# Nanobody design against a Salmonella enterica prophage protein

Target, a prophage protein or one domain of it: MQAHFLPPPSAEELVIRCQILVREIIAAKQPGVRDVLTFILSDQLDLLKGAMDAGYINNEEEQGRTAE

Starting nanobody, numbered sequentially like the target: QVQLVESGGGLVQAGGSLRLSCAASGRTSSIYAMGWFRQAPGKEREIVGAIILSNGKTYYADSVRGRVTISRDYAQNTVYLQMNSLKPEDTAVYYCAALGVDFDVVPGTLKLDEYWGQGTQVTVSS

Predicted structure:
């Protein structure tokens, strides 16, 4: 019996998280904090790659784009 | 409101080993990562390594890679720094730090909180 499930963040959410993390890294005043934030960004990018590799995120060019 | 308490610092001979501990208490549910930093006299504080609490992924600075291991107590927010093959240049005050990262406070935002311990002296003699 598994303890519980939490849905993973979507690829769209992960992109937003990565954008925010980059802004925080640029703004960070302590070099050590910047390094930890960079490490966290690396982890979020690994999650994003995993979400995209699952094959259900629409990145296909023949569908073109989407709405706005 | 997170409190961090370091322990395990001391004097050790070059080539020796030392294990530092950092216990986190208070509102620890928001802690995303914990890490170890050090500051030698006259130098800026630098990262030693860090761990993401949810998945155990670790990062180590190049200057210590292969000589240190960060681990955690699976039951609590306690993080350890095992240092082996110590060199005189590892002499520094070692700080535990925790970084709270909350992506869900407001869509498209991030709440970031930094917490630091008091530091523990590590001295490596020749």
């Amino acid at each position: 019996m598994q303890a519980h499930f939490l849905p993973p963040p979507s690829a769209e959410e992960l992109v937003i998280r990565c954008q925010i993390l980059v802004r925080e890294i640029i703004a960070a005043k302590q070099p050590g904090v910047r390094d930890v934030l960079t490490f966290i960004l690396s982890d979020q990018l690994d999650l994003l790659k995993g979400a995209m590799d699952a094959g259900y995120i629409n990145n296909e060019e023949e569908q073109g784009r989407t709405a706005e | 409101q997170v409190q961090l308490v370091e322990s395990g610092g001391g004097l050790v001979q070059a080539g020796g080993s030392l294990r530092l501990s950092c216990a986190a208490s208070g509102r620890t549910s928001s802690i995303y990562a914990m890490g170890w930093f050090r500051q030698a006299p006259g130098k800026e504080r630098e990262i030693v390594g860090a761990i993401i609490l949810s998945n155990g992924k670790t990062y180590y600075a190049d200057s210590v890679r292969g000589r240190v291991t960060i681990s955690r107590d699976y039951a609590q927010n306690t993080v350890y720094l095992q240092m082996n093959s110590l060199k005189p240049e590892d002499t520094a005050v070692y700080y535990c730090a925790a970084l709270g990262v909350d992506f869900d406070v407001v869509p498209g935002t991030l709440k970031l909180d930094e917490y630091w311990g008091q530091g523990t002296q590590v001295t490596v003699s020749s």

Nothing was measured in the lab: all structures and outcomes were computed.

## Position 103 and CDR2

Trial 1 mutated Phe103 to Ile in CDR3, where the ring rested against target Arg17, Leu21 and Gln44. The variant was predicted to hold the target more loosely than the starting design. No reliable pose emerged, but the smaller side chain may have covered that patch less well.

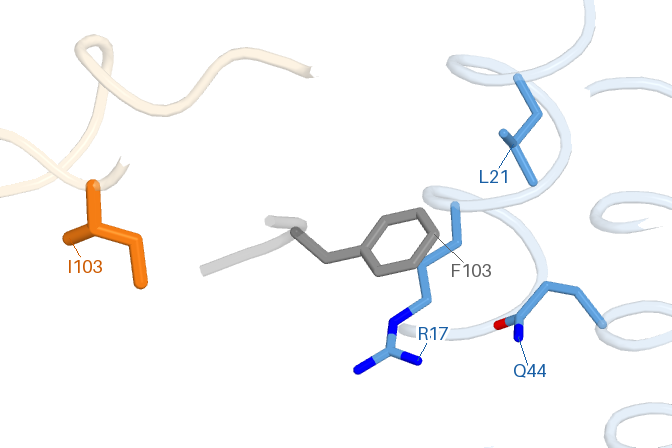
Phe103 to Ile overlaid on the earlier pose beside Arg17, Leu21 and Gln44, with the old side chain gray, the new one orange and target residues blue. These views use one predicted model apiece and draw its polar contacts as dashes; the description keeps to bonds found in a majority of the models.

Trial 2 changed Ile51 to His, at a CDR2 position that only grazed target Phe39. In silico, this looked like a downgrade. The pose was uncertain, and so small a contact did not explain the loss.

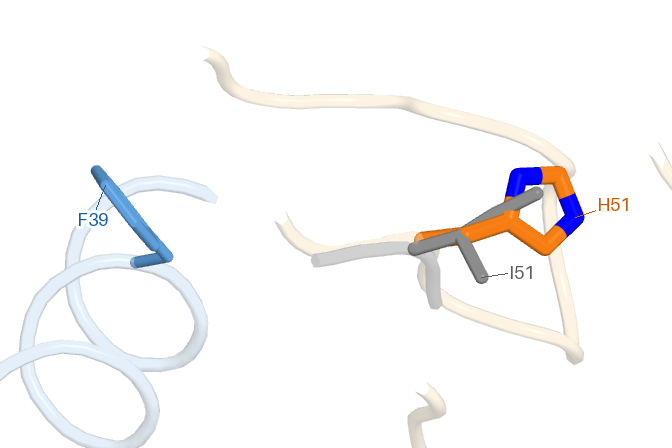
Ile51 to His near target Phe39.

Trial 3 combined Phe103 to Asp with Glu114 to Ser, whose original side chain lay against target Val33. Judged against the current lead, still the starting design, the pair left predicted binding about unchanged and was not kept. Neither new residue made a lasting contact. The binder shifted, bringing its Ile47 onto target Gly32 and Val36 and its Ile52 onto target Ile40, which perhaps compensated.

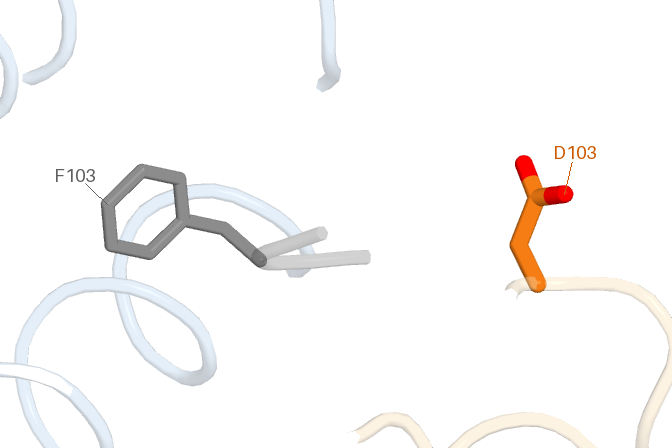
Phe103 to Asp, with the old binder overlaid on the new pose and no target residue near enough to draw.

## CDR1 beside target Ile40

Trial 4 paired Tyr32 to Val with Lys57 to Tyr. Tyr32 had leaned on target Ile40 and hydrogen-bonded to Asp43 and Gln44, while Lys57 met target Phe39 and Asp43 and formed a salt bridge with Asp46. The modelled grip was looser than the current lead's. In a shifted pose, Val32 only brushed the target and Tyr57 had no stable partner. Losing the salt bridge may have mattered, though neither mutation was tested alone.

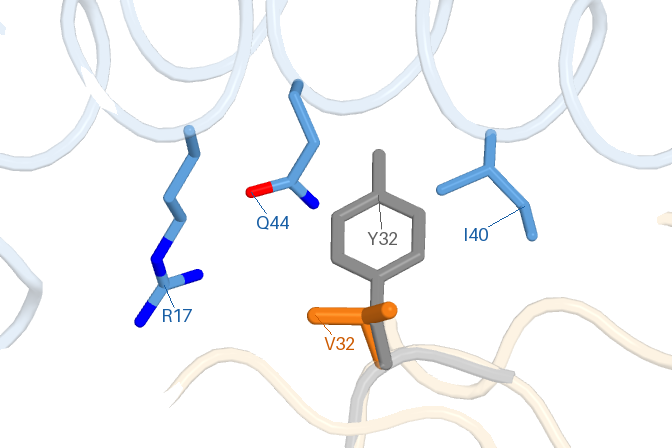
Tyr32 to Val near target Arg17, Ile40 and Gln44, with the old binder overlaid on the new pose.

Trial 5 mutated Tyr32 to Thr, replacing the same ring with a short polar side chain. Computationally this was an upgrade, and it became the current lead. Thr32 kept the contact with target Ile40 but neither hydrogen bond. Binder Ile52 also reached Ile40, and binder Phe103 traded target Gln44 for Ile20, suggesting that nonpolar packing made up for the lost bonds.

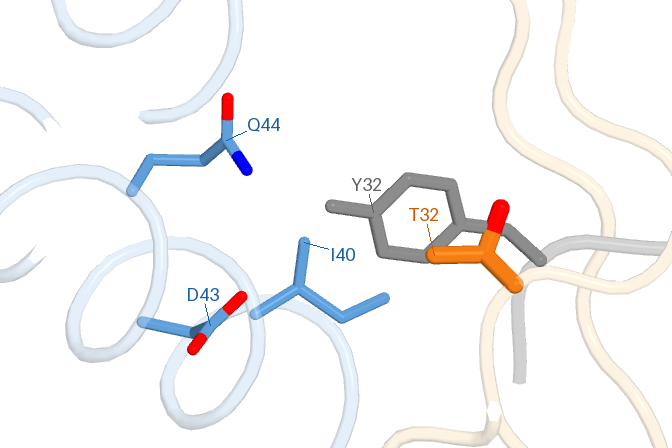
Tyr32 to Thr beside target Ile40, Asp43 and Gln44.

## CDR3 along the helix from target Glu13 to Glu24

Trial 6 joined Phe103 to Ser with Thr109 to Ile. Phe103 now covered target Arg17, Ile20 and Leu21, and Thr109 skimmed Ile20. Against the current lead, the pair diminished predicted binding. The pose moved, leaving Ser103 only faintly touching target Glu13 and Arg17 and Ile109 without steady contact. Reduced nonpolar coverage was one possible cause.

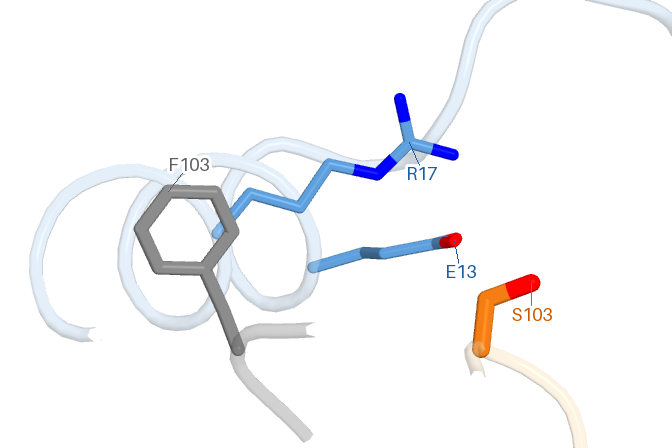
Phe103 to Ser near target Glu13 and Arg17, with the old binder overlaid on the new pose.

Trial 7 tried Phe103 to Ile alone in the Thr32 background, removing the ring from those same three target residues. The binder was expected to hold on far more loosely. Ile103 found no consistent partner, so it apparently could not replace the ring's packing in this setting.

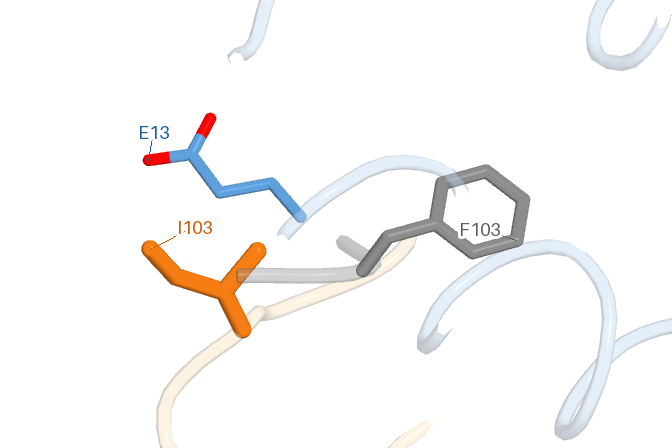
Phe103 to Ile near target Glu13, with the old binder overlaid on the new pose.

Trial 8 changed Leu112 to Trp, where the leucine sat against target Leu37. The model indicated a downgrade. Trp112 spread across target Leu21, Glu24, Leu37 and Ile40, but binder Phe103 lost target Ile20 and Leu21. The bulky indole may have displaced useful packing.

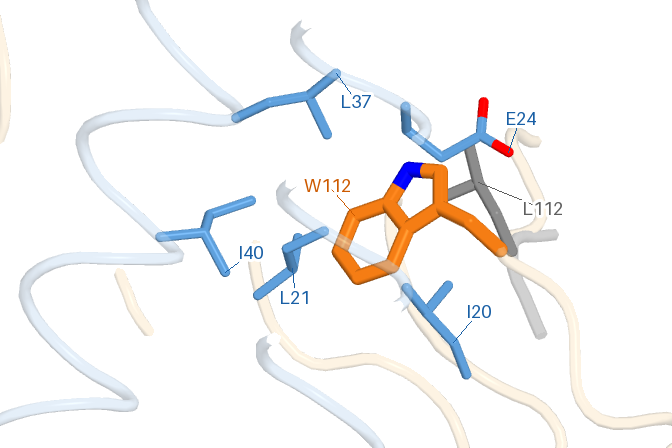
Leu112 to Trp among target Ile20, Leu21, Glu24, Leu37 and Ile40, with the old binder overlaid on the new pose.

Trial 9 combined Phe103 to Ile, again at target Arg17, Ile20 and Leu21, with Asp113 to Tyr, at a position without regular target contact. Predicted binding fell below the current lead's. Ile103 settled against target Glu13 and Arg17, while Tyr113 stayed unengaged. Binder Leu99 lost target Leu37 and binder Asp104 lost a salt bridge to Arg17, either of which could have contributed.

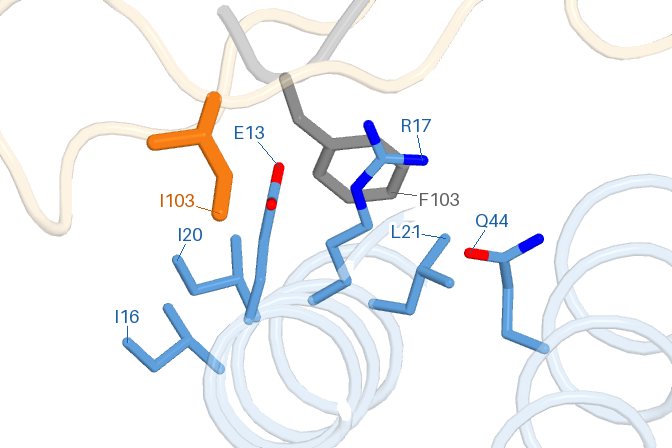
Phe103 to Ile with target Glu13, Ile16, Arg17, Ile20, Leu21 and Gln44.

## The face around target Val36, Phe39 and Asp43

Trial 10 made two mutations, Ala33 to Trp and Ile51 to Val. Ala33 had nestled against target Ile40, and Ile51 had marginal contact with target Phe39. The predicted hold was much weaker, and no trustworthy pose was found. Crowding by tryptophan seemed plausible, but this pair could not establish it.

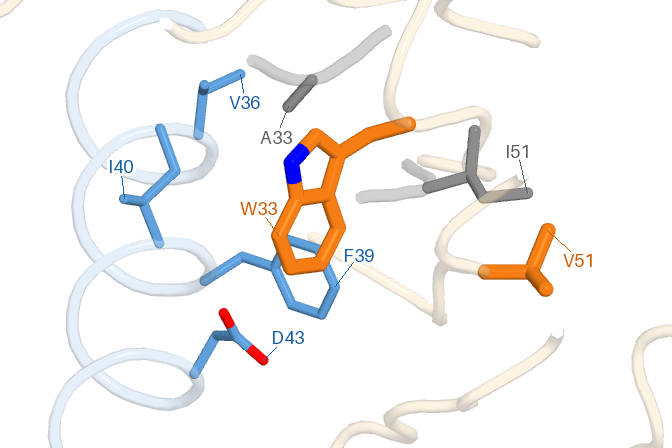
Ala33 to Trp and Ile51 to Val near target Val36, Phe39, Ile40 and Asp43.

Trial 11 mutated Asn55 to Leu, replacing a CDR2 amide that hydrogen-bonded to target Asp43. In silico, it was a step down. Leu55 scarcely reached Asp43, and a hydrocarbon cannot donate a hydrogen bond, so the carboxylate probably missed its polar partner.

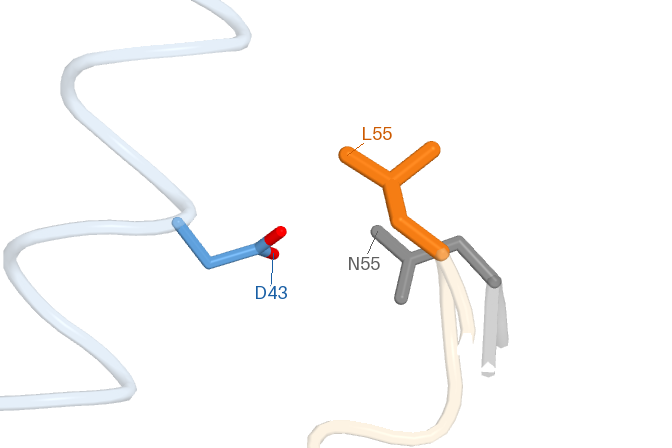
Asn55 to Leu beside target Asp43.

Trial 12 paired Ile52 to Val with Leu99 to Gln. Ile52 had spanned target Phe39, Ile40 and Asp43, and Leu99 had lain on target Val36 and Leu37. Relative to the current lead, computed binding dropped sharply, with no dependable pose. Shortening one side chain and making the other polar may together have weakened the hydrophobic center.

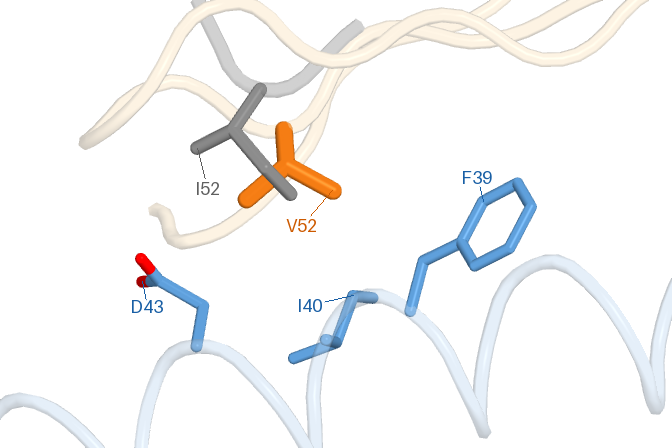
Ile52 to Val beside target Phe39, Ile40 and Asp43.

Trial 13 combined Ser54 to Lys, at a site with no lasting target contact, and Leu99 to Phe, over target Val36 and Leu37. The variant was predicted to hold on more tightly and became the current lead. Phe99 packed against target Val36 and Ile40, while Lys54 remained free. In the framework, Phe37 gained target Val33, and Ile47 exchanged target Asp35 for Gly32 and Val36. The ring plausibly suited this nonpolar surface, although its effect was not separated from that of Lys54.

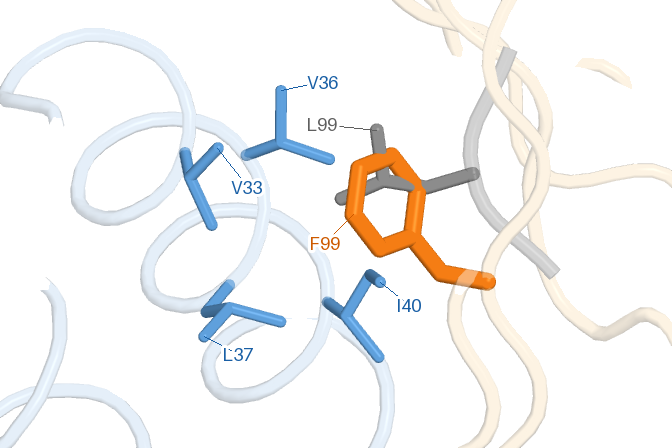
Leu99 to Phe among target Val33, Val36, Leu37 and Ile40.

Trial 14 brought together Ile52 to Val, over target Phe39, Ile40 and Asp43, and Lys111 to Leu, which had just grazed target Ile20. The calculation showed a large downgrade. The binder shifted, Val52 kept only Asp43, and Leu111 made no steady contact. As in trial 12, shortening Ile52 was a likely but unisolated cause.

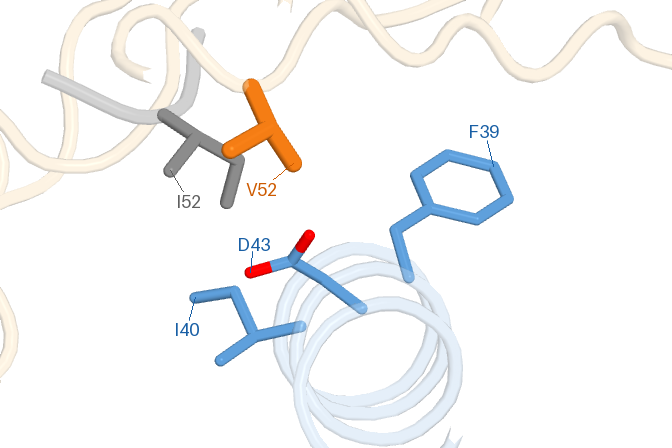
Ile52 to Val with target Phe39, Ile40 and Asp43.

Trial 15 changed Ala50 to Lys, where the methyl group fitted against target Val36 and Phe39. Judged against the current lead, it greatly diminished predicted binding. Lys50 still touched Phe39 and formed a salt bridge and a backbone hydrogen bond with target Asp35. However, the pose moved and framework Phe37 and Ile47 lost contacts, suggesting too little room for a long, charged side chain.

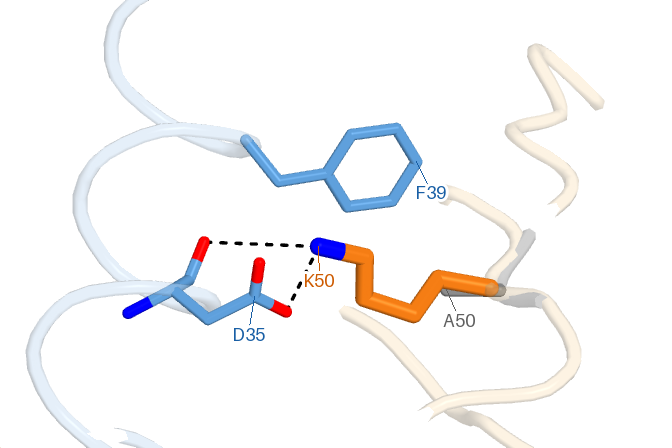
Ala50 to Lys near target Asp35 and Phe39, with the old binder overlaid on the new pose.

## Positions across the three loops

Trial 16 tested Phe103 to Ile in the background containing Lys54 and Phe99, where the ring lay against target Glu13, Ile16 and Arg17. The modelled hold was tighter, and this variant became the current lead. Ile103 touched only Glu13, so its contacts did not explain the gain. The ring had already left target Leu21 in trial 13, which may have made it easier to replace than in trials 1, 7 and 9.

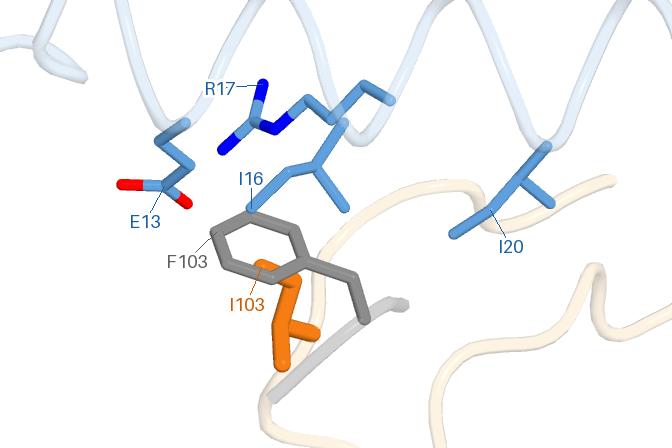
Phe103 to Ile beside target Glu13, Ile16, Arg17 and Ile20.

Trial 17 made Ala33 to Trp alone, at its contact with target Ile40. In silico, this was a major downgrade. Trp33 reached target Phe39 as well as Ile40, but the binder shifted and its Phe99 lost target Leu37 and Ile40. This supported the crowding suspected in trial 10.

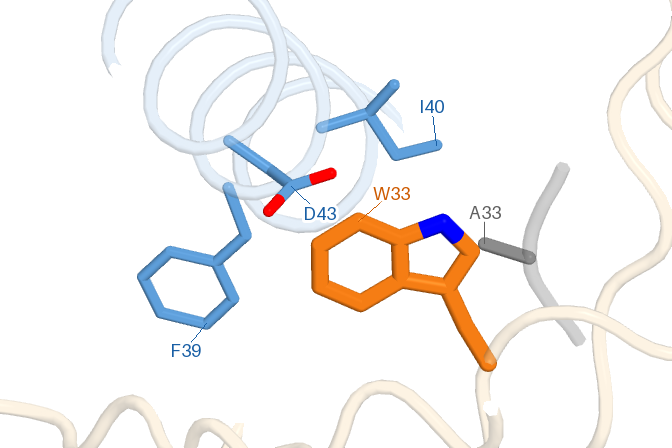
Ala33 to Trp beside target Phe39, Ile40 and Asp43.

Trial 18 paired Asn55 to Lys with Lys111 to Asp. Asn55 had hydrogen-bonded to target Asp43, and Lys111 had lightly touched target Ile20 and Arg23. Predicted binding roughly matched the current lead's, and the pair was not kept. Lys55 formed a salt bridge with Asp43 and touched target Leu47, while Asp111 paired with Arg23. The cost of shedding water from these charges may have offset their attraction.

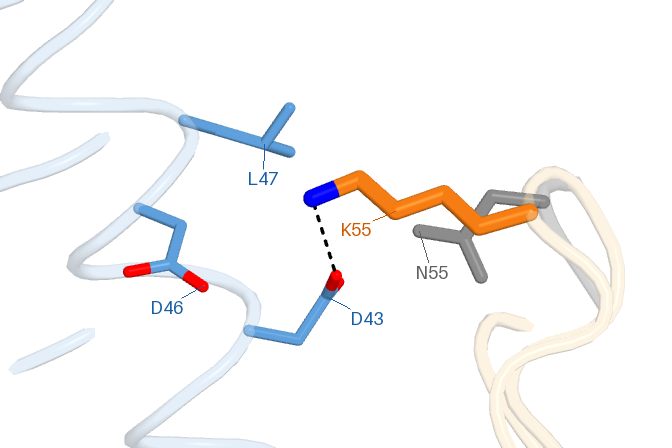
Asn55 to Lys near target Asp43, Asp46 and Leu47.

## What the target wants from a binder

The best design came from trial 16 and carried Tyr32 to Thr, Ser54 to Lys, Leu99 to Phe and Phe103 to Ile. It was predicted to bind far better than the starting design, with moderate confidence in its interface.

Final sequence: QVQLVESGGGLVQAGGSLRLSCAASGRTSSITAMGWFRQAPGKEREIVGAIILKNGKTYYADSVRGRVTISRDYAQNTVYLQMNSLKPEDTAVYYCAAFGVDIDVVPGTLKLDEYWGQGTQVTVSS

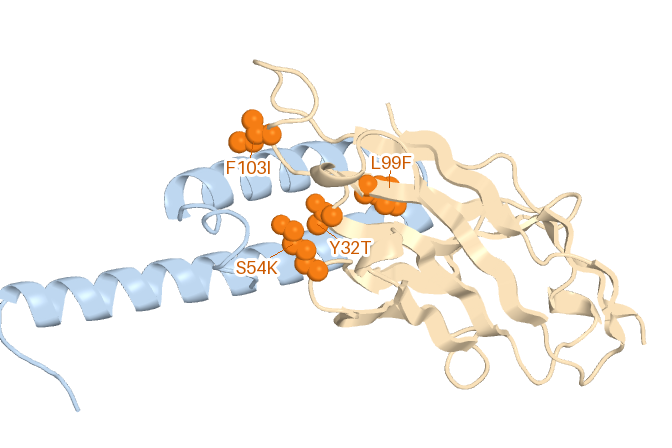
The final complex, with the target pale blue, the binder pale orange and side chains differing from the start as orange spheres.

The predictions favored nonpolar coverage of the target helix bearing Val33, Val36, Leu37, Phe39 and Ile40. Binder Phe37, Ile47, Ile52, Tyr59, Phe99, Leu112 and Trp116 supplied it, with small alanines at 33 and 50 and threonine preferred to tyrosine at 32. Target Asp43 and Asp46 appeared to suit hydrogen-bond donors or positive charges at binder positions 55 and 57. Binder Val101 and Leu110 covered the other helix, where the preferred residue at binder position 103 depended on the rest of the design.

The predictions argued against bulk at binder positions 33 and 112, lysine at 50, histidine at 51, leucine at 55 and, less certainly, shortening Ile52. Added contacts and salt bridges were not favored when they came at the expense of existing hydrophobic packing.